# A minibinder against S-adenosylmethionine decarboxylase proenzyme

## The starting design and its site

The starting design was a 66-residue minibinder that laid two helices against a largely helical face of S-adenosylmethionine decarboxylase proenzyme from Pseudomonadota. All structures and effects on binding were computed, not measured, with each outcome reflecting how a predicted interface was rated.

Target sequence: MADGAEPHANLYPVVDNTKDYFIERDGMRYAGNHLLIEVWGGANFDQPDLIDEALCAGALAAGATILHSHFHHFSPYGGVSGVVVLAESHISIHTWPEKSYAAIDVFMCGDCDPKKTLPSIKKLFRPEDIEVSEHKRGVIK

Starting design: GYSDEEVGEAILDVMADVFGVDPKKRRAPQAKFAVKNYPKLRRFFASQGIDLDEAIREAAERRRAQ

Co-folded model of the target and the binder:
């Protein structure tokens, strides 16, 4: 074991972290911030092209790099399931137009701010209610 | 016309104005990616009643006047 600080019979060797891109803040190291966003009410839950455009605008506002996006429309008035692949991780969405609801997750590492996706999401859906929870992922003490 | 760098920075200005958010630090890659994704941005802003081409021209002219 490279550092040998404790018995590590059940652990892989410690990897030199000087080459990782983890965030360091308040004495904590972690991979990124993951927002879970609940969108209730409004419109456009069955519009895959508008959803694609709004999530891509949100990703840019958050400081992310868009590599690819794909949005599946289950039927002409049905829900949309889609992803935006980022160099910094991803955005995903699944919508239920019949309930005026969308489940969105925004995961971003590096210097991105996933909360900055919220204005474009709000402009697209014009929701009656939006709920956001934030989770640090990959926390190392 | 405007250079890619001028267009990219102008797009970021328009996004900051419209969304009410502005990064404390803008990096050159962000402007570059805004230019790369300009067609999607144009369509999104059009859906919101905003002519992005005109807004970009105005923002770029303000930058040149500084």
């Amino acid at each position: 074991m490279a550092d040998g600080a404790e018995p590590h019979a059940n652990l892989y060797p410690v990897v030199d972290n000087t080459k990782d891109y983890f965030i360091e803040r308040d004495g904590m190291r972690y991979a990124g911030n993951h927002l879970l966003i609940e969108v209730w009410g409004g419109a456009n839950f069955d519009q895959p092209d508008l959803i694609d455009e709004a999530l891509c605008a949100g990703a840019l506002a958050a400081g992310a790099t868009i590599l690819h996006s794909h949005f599946h429309h289950f039927s002409p008035y049905g829900g949309v399931s889609g992803v935006v692949v980022l160099a910094e991780s991803h955005i995903s969405i699944h919508t239920w137009p019949e309930k005026s609801y969308a489940a969105i997750d925004v995961f971003m590492c590096g210097d991105c701010d996933p909360k900055k996706t919220l204005p474009s999401i709000k402009k697209l859906f014009r929701p009656e209610d939006i709920e956001v929870s934030e989770h640090k992922r990959g926390v190392i003490k | 016309g405007y250079s890619d760098e001028e267009v990219g920075e102008a797009i970021l200005d328009v996004m900051a104005d419209v969304f009410g958010v502005d990064p404390k630090k803008r990096r050159a890659p962000q402007a570059k990616f805004a230019v790369k994704n300009y067609p999607k941005l144009r369509r999104f802003f059009a859906s919101q009643g905003i002519d992005l081409d005109e807004a970009i021209r105005e923002a770029a002219e303000r930058r040149r006047a500084q």

From binder helix 1, Met15 rested on the target's Leu60 and Ala61, Val18 on its Lys123, and Phe19 among its Ala61, Pro119, Ser120 and Lys123. From helix 2, Leu41 and Phe44 covered the area around target Ala57, while Arg27, Lys40 and Arg43 formed salt bridges with target Asp111, Asp52 and Glu53, respectively. Each design was made from, and compared with, the best one so far, called the parent.

## Along the binder helices

L41F lowered predicted affinity. The binder's Leu41 had sat against target Ala57 and Leu60, and with phenylalanine there the binder could not be placed reliably. A rigid ring may have been too bulky for a spot that suited leucine, although both side chains are hydrophobic.

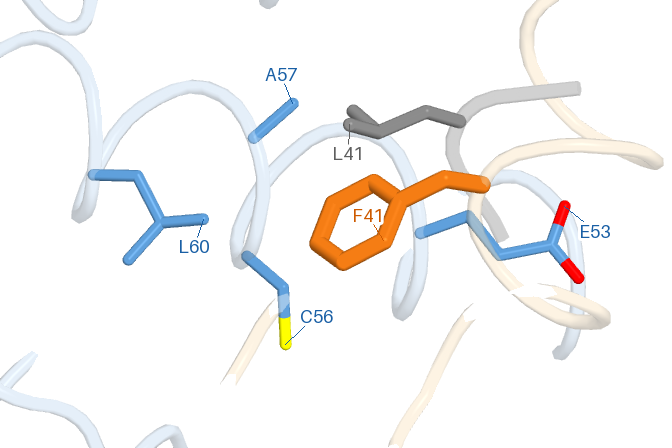
L41F, with the old side chain in gray, the new one in orange, and target Glu53, Cys56, Ala57 and Leu60 in blue. The close-ups each come from a single predicted structure, whose polar contacts are dashed; some don't hold up in repeat predictions, and the text doesn't count them.

With F44G and Q48D together, predicted affinity was far lower. In the parent, Phe44 had covered target Glu53, Ala54, Ala57 and Ser120, and Gln48 had leaned on target Lys123. The variant had no dependable binding mode. Glycine removes the ring and tends to loosen helices, but its effect could not be separated from that of the aspartate.

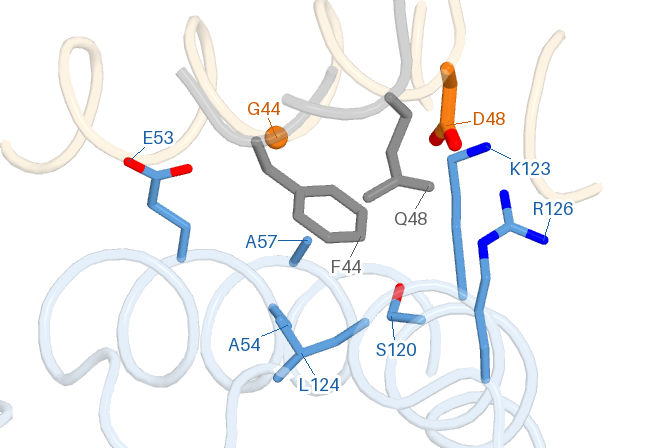
F44G and Q48D beside target Glu53, Ala54, Ala57, Ser120, Lys123 and Arg126.

Predicted affinity decreased with R27H. Histidine is shorter than arginine and mostly uncharged, making it a poor replacement in the salt bridge to target Asp111. The modelled complex was too uncertain, however, to show whether that bridge was the reason.

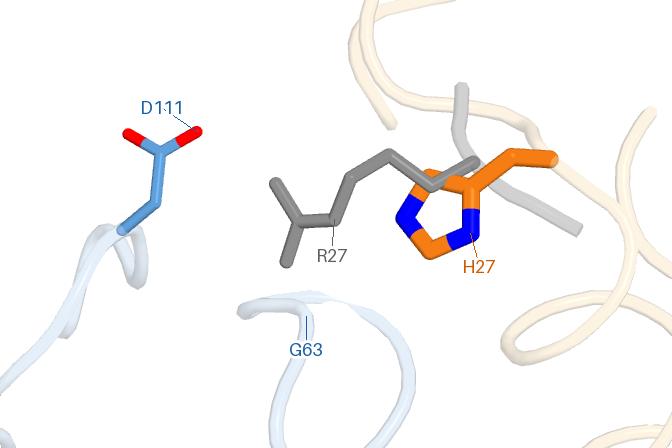
R27H near target Gly63 and Asp111.

N37F also gave lower predicted affinity. Asn37, in binder helix 2, had only grazed target Leu60 and Ile66. A larger hydrophobic group can sometimes fill such a gap, but no convincing arrangement emerged here, perhaps because the ring lacked room.

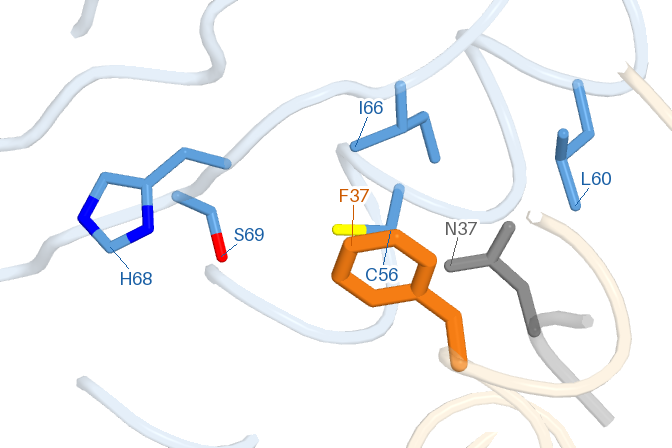
N37F among target Cys56, Leu60, Ile66, His68 and Ser69.

The design combining V18D and R27Y had lower predicted affinity than the parent. It replaced the valine lying against target Lys123 with a charged residue less suited to a helix, and removed the positive charge facing target Asp111. The binder's position became uncertain, and either substitution could have been responsible.

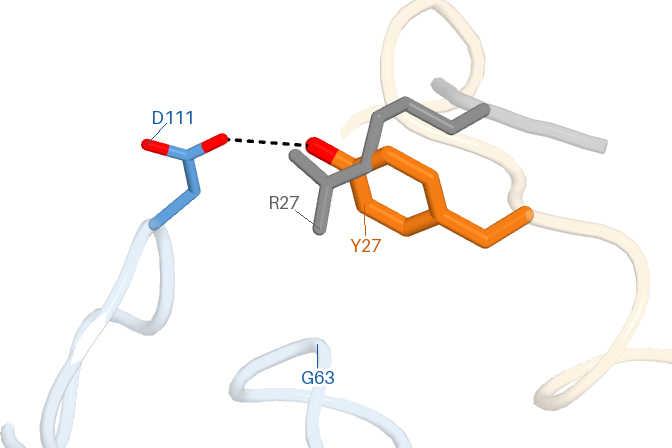
R27Y with target Gly63 and Asp111.

## The target loop around Thr65

F33E increased predicted affinity greatly. Phe33, in binder helix 2, had lain against target Thr65. Glutamate kept that contact and added a hydrogen bond to the backbone of target Ile66, suggesting that this loop suited a polar partner better than a hydrophobic ring. Elsewhere, the backbone of binder Asp22 gained a hydrogen bond to target Lys116, and binder Gln30 gained one to the backbone of target Ala64. The salt bridge from binder Arg27 to target Asp111 disappeared, so it was apparently dispensable. This design became the parent.

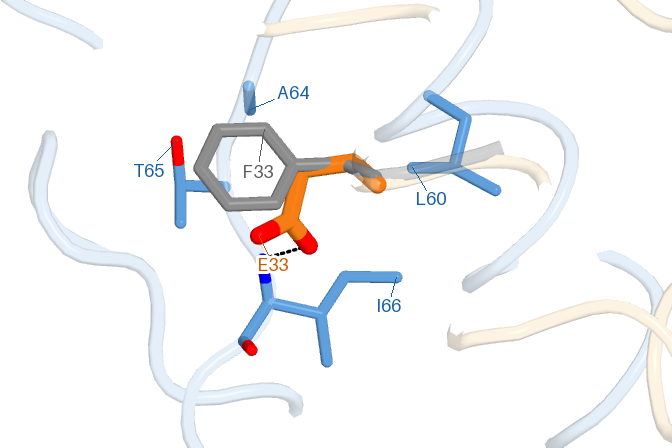
F33E beside target Leu60, Ala64, Thr65 and Ile66.

## The target helices around Ala57 and Lys123

On the new parent, F44A caused a large decrease in predicted affinity. Where the ring had spanned target Glu53, Ala54, Ala57 and Ser120, alanine touched only Cys56 and Ala57, and the binder adopted a different pose. The ring's reach across the target helices probably helped set the binder's orientation.

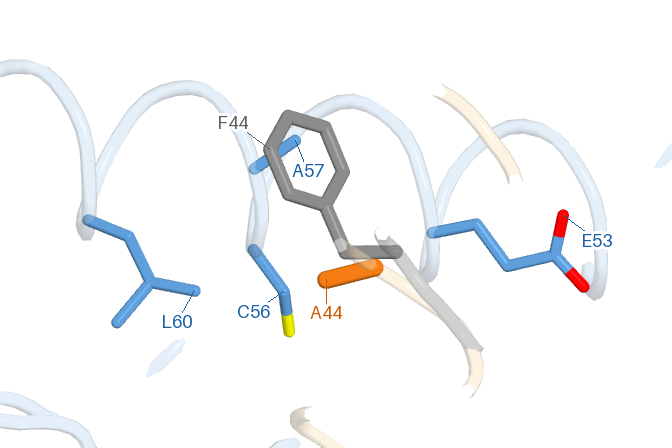
F44A with target Glu53, Cys56, Ala57 and Leu60, the parent superimposed on the new pose.

Predicted affinity was lower with F44W. Tryptophan kept the partners of phenylalanine and also reached target Lys123, but binder Phe19 lost its own contact with that lysine. Hydrogen bonds from binder Asp22 to target Lys116 and from binder Gln30 to target Leu60 went too, while binder Gly20 and Val21 picked up target Lys116 and Ala61, respectively. The larger ring seemed to fit at the cost of disturbing the rest of the interface.

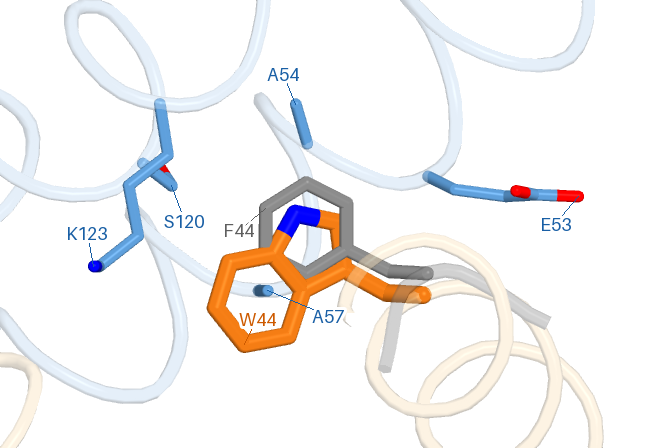
F44W against target Glu53, Ala54, Ala57, Ser120 and Lys123.

Q48D on its own made predicted affinity much lower. Locally the aspartate looked favorable, forming salt bridges with target Lys123 and Arg126, and binder Phe44 also gained contact with that lysine. However, binder Phe19 came away from target Ala57, Ala61 and Ser120. The new charge pairs probably could not make up for the lost packing.

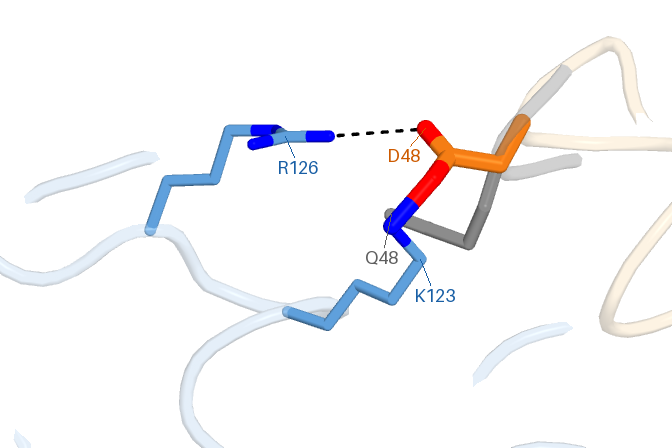
Q48D facing target Lys123 and Arg126.

F44S sharply decreased predicted affinity, and the binder could no longer be positioned with confidence. A small, polar serine presumably could not cover the patch around target Ala54 and Ala57, in line with the result for alanine.

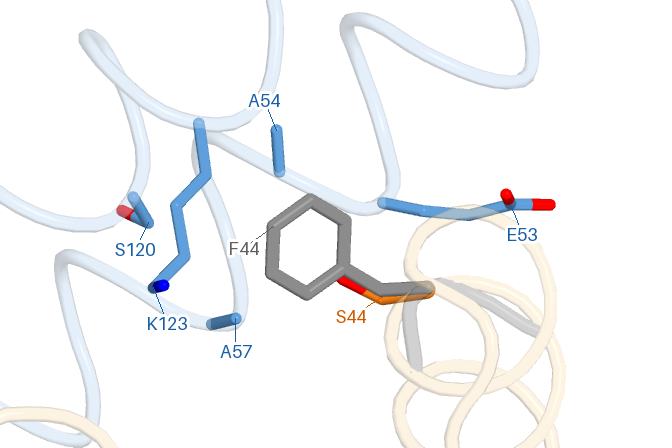
F44S overlaid on the parent's pose, with target Glu53, Ala54, Ala57, Ser120 and Lys123.

Pairing F19W with K36N gave far lower predicted affinity. Tryptophan touched the same target residues as the parent's Phe19 (Ala57, Ala61, Pro119, Ser120 and Lys123), and binder position 36 gave up only a glancing contact with target Ile66. The contacts did not explain so large a decrease, and neither substitution was tested alone.

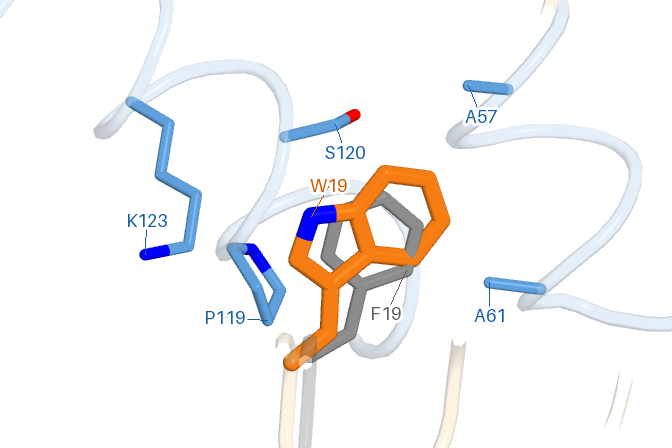
F19W among target Ala57, Ala61, Pro119, Ser120 and Lys123.

For F44I, predicted affinity was much lower than the parent's. Isoleucine settled on target Cys56, Ala57 and Leu60, and the binder shifted. It made new contacts with target Leu60, Gly63 and Leu67, but its Met15 left target Ala61 and its Phe19 left target Pro119 and Ser120. Hydrophobicity alone thus appeared insufficient at position 44, where the length and flat face of a ring likely mattered.

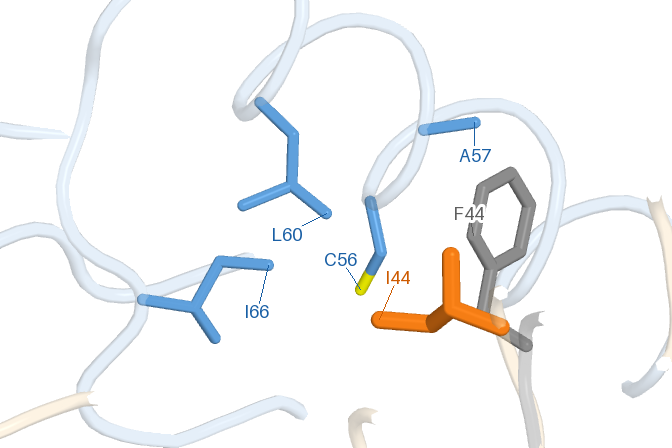
F44I with target Cys56, Ala57, Leu60 and Ile66, the parent superimposed on the new pose.

Predicted affinity decreased steeply with F19Y. Tyrosine stayed against target Pro119 and Lys123 but lost Ala57, Ala61 and Ser120. Its only difference from phenylalanine is a hydroxyl group, which may have been hard to accommodate in a close-fitting, largely nonpolar site.

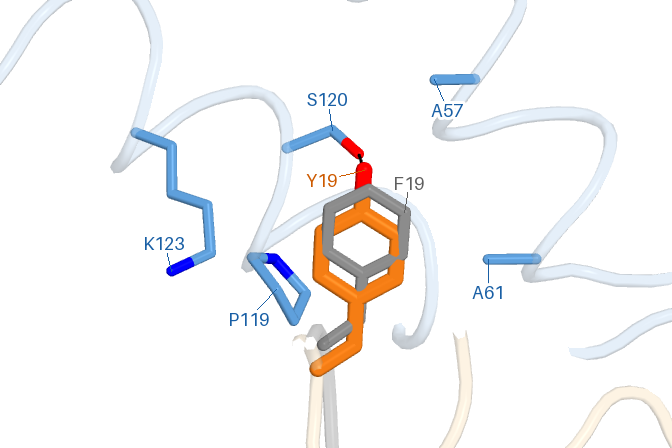
F19Y beside target Ala57, Ala61, Pro119, Ser120 and Lys123.

A design carrying F19A and R43T had far lower predicted affinity. It lacked both the ring that had sat between target Ala61 and Pro119 and the arginine that had paired with target Glu53, and it yielded no trustworthy pose. Both losses plausibly contributed, in unknown proportions.

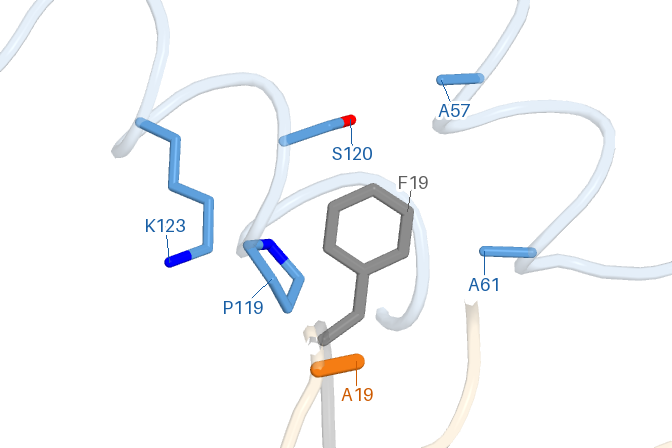
F19A overlaid on the parent's pose, with target Ala57, Ala61, Pro119, Ser120 and Lys123.

K40H with F44R lowered predicted affinity greatly. The parent's Lys40 had formed a salt bridge with target Asp52 and a hydrogen bond with target Ser69, which a shorter, mostly neutral histidine would struggle to keep. Arginine at binder position 44 brought a charge to where the ring had covered the target's alanines. No reliable complex was predicted, and the two effects could not be told apart.

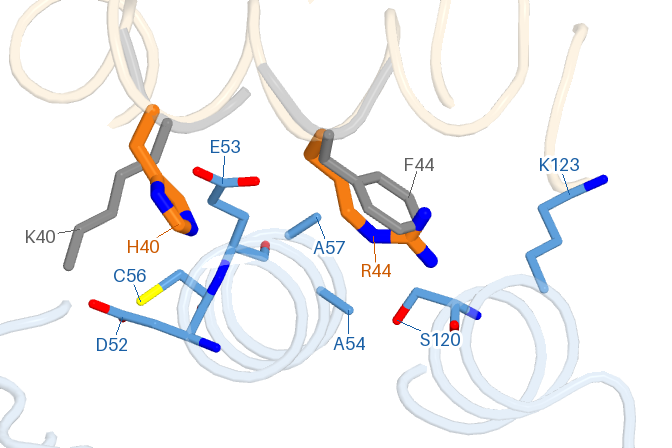
K40H and F44R overlaid on the parent's pose, with target Asp52, Glu53, Cys56, Ala57 and Ser120.

R43K decreased predicted affinity. Lysine kept the positive charge and still lay against target Glu53, but the salt bridge was gone, suggesting that arginine's longer reach and broader charged group mattered. Binder Phe19 also lost target Ala57, and binder Gln30 its hydrogen bond to target Ala64. The bridge between binder Arg27 and target Asp111 returned without offsetting these losses.

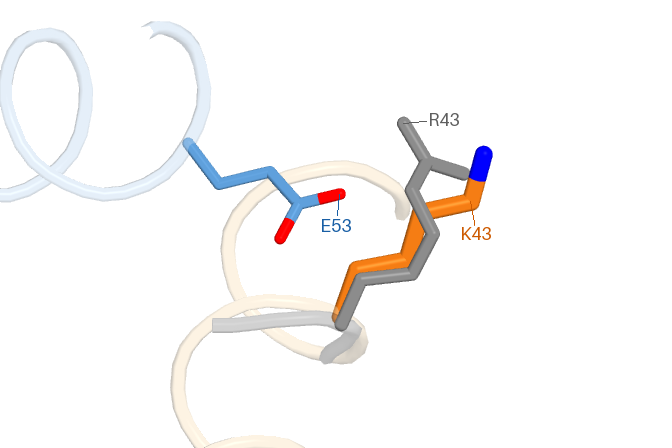
R43K next to target Glu53.

## The binder loop and the start of helix 2

With P23L, predicted affinity was higher. Pro23, in the loop between binder helices 1 and 2, had only skimmed target Leu60, Ala61 and Lys116. Leucine made fuller contact with target Ala61, probably extending the hydrophobic patch formed by binder Met15 and Phe19, although binder Gln30 lost its hydrogen bond to target Ala64. P23L was carried forward alongside F33E.

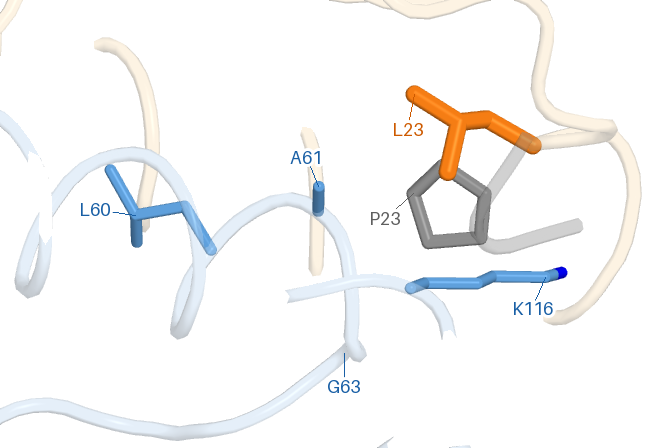
P23L near target Leu60, Ala61, Gly63 and Lys116.

Adding R26N and P29K increased predicted affinity further, and both were kept. Binder Pro29 had made no consistent contact, whereas lysine formed hydrogen bonds to the target's Gly63 backbone and Thr65, and a salt bridge with its Glu88. Binder Asn26, like the arginine before it, merely brushed target Asp111. Binder Gln30 also regained its bond to target Ala64, and binder Lys40 gained contact with target Glu53. The contacts pointed to Lys29 as the likelier cause, but no design separated the two substitutions.

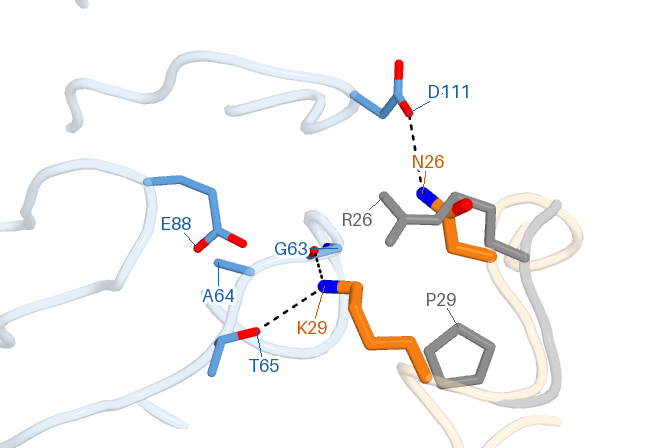
R26N and P29K with target Gly63, Ala64, Thr65, Glu88 and Asp111.

## The interface as a whole

The best design overall carried P23L, R26N, P29K and F33E. Its interface was modelled with confidence, and its predicted affinity was far higher than that of the starting design.

Final design: GYSDEEVGEAILDVMADVFGVDLKKNRAKQAKEAVKNYPKLRRFFASQGIDLDEAIREAAERRRAQ

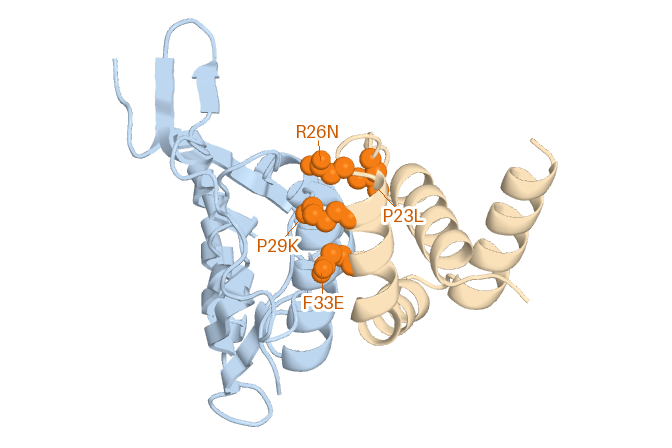
The final complex, with the target in pale blue, the binder in pale orange and side chains that differ from the start as orange spheres.

The predictions favored a hydrophobic center built on binder Phe19 and Phe44, lying over the target's Ala57, Ala61 and Ser120, with Met15, Leu41 and Leu23 alongside. Shape appeared to matter closely. Tyrosine at 19 and alanine, serine or isoleucine at 44 were strongly disfavored, while extra bulk from tryptophan at 44 or phenylalanine at 41 also lowered predicted affinity.

Around that center, the predictions favored long polar side chains on the binder: Lys29, Gln30 and especially Glu33 facing the target loop from Gly63 to Ile66, and Lys40 and Arg43 facing the target's acidic Asp52 and Glu53. They argued against phenylalanine at binder positions 33 and 37, histidine at 27 and lysine at 43, and against new salt bridges, such as those of Asp48, that came at the expense of the packing around Phe19.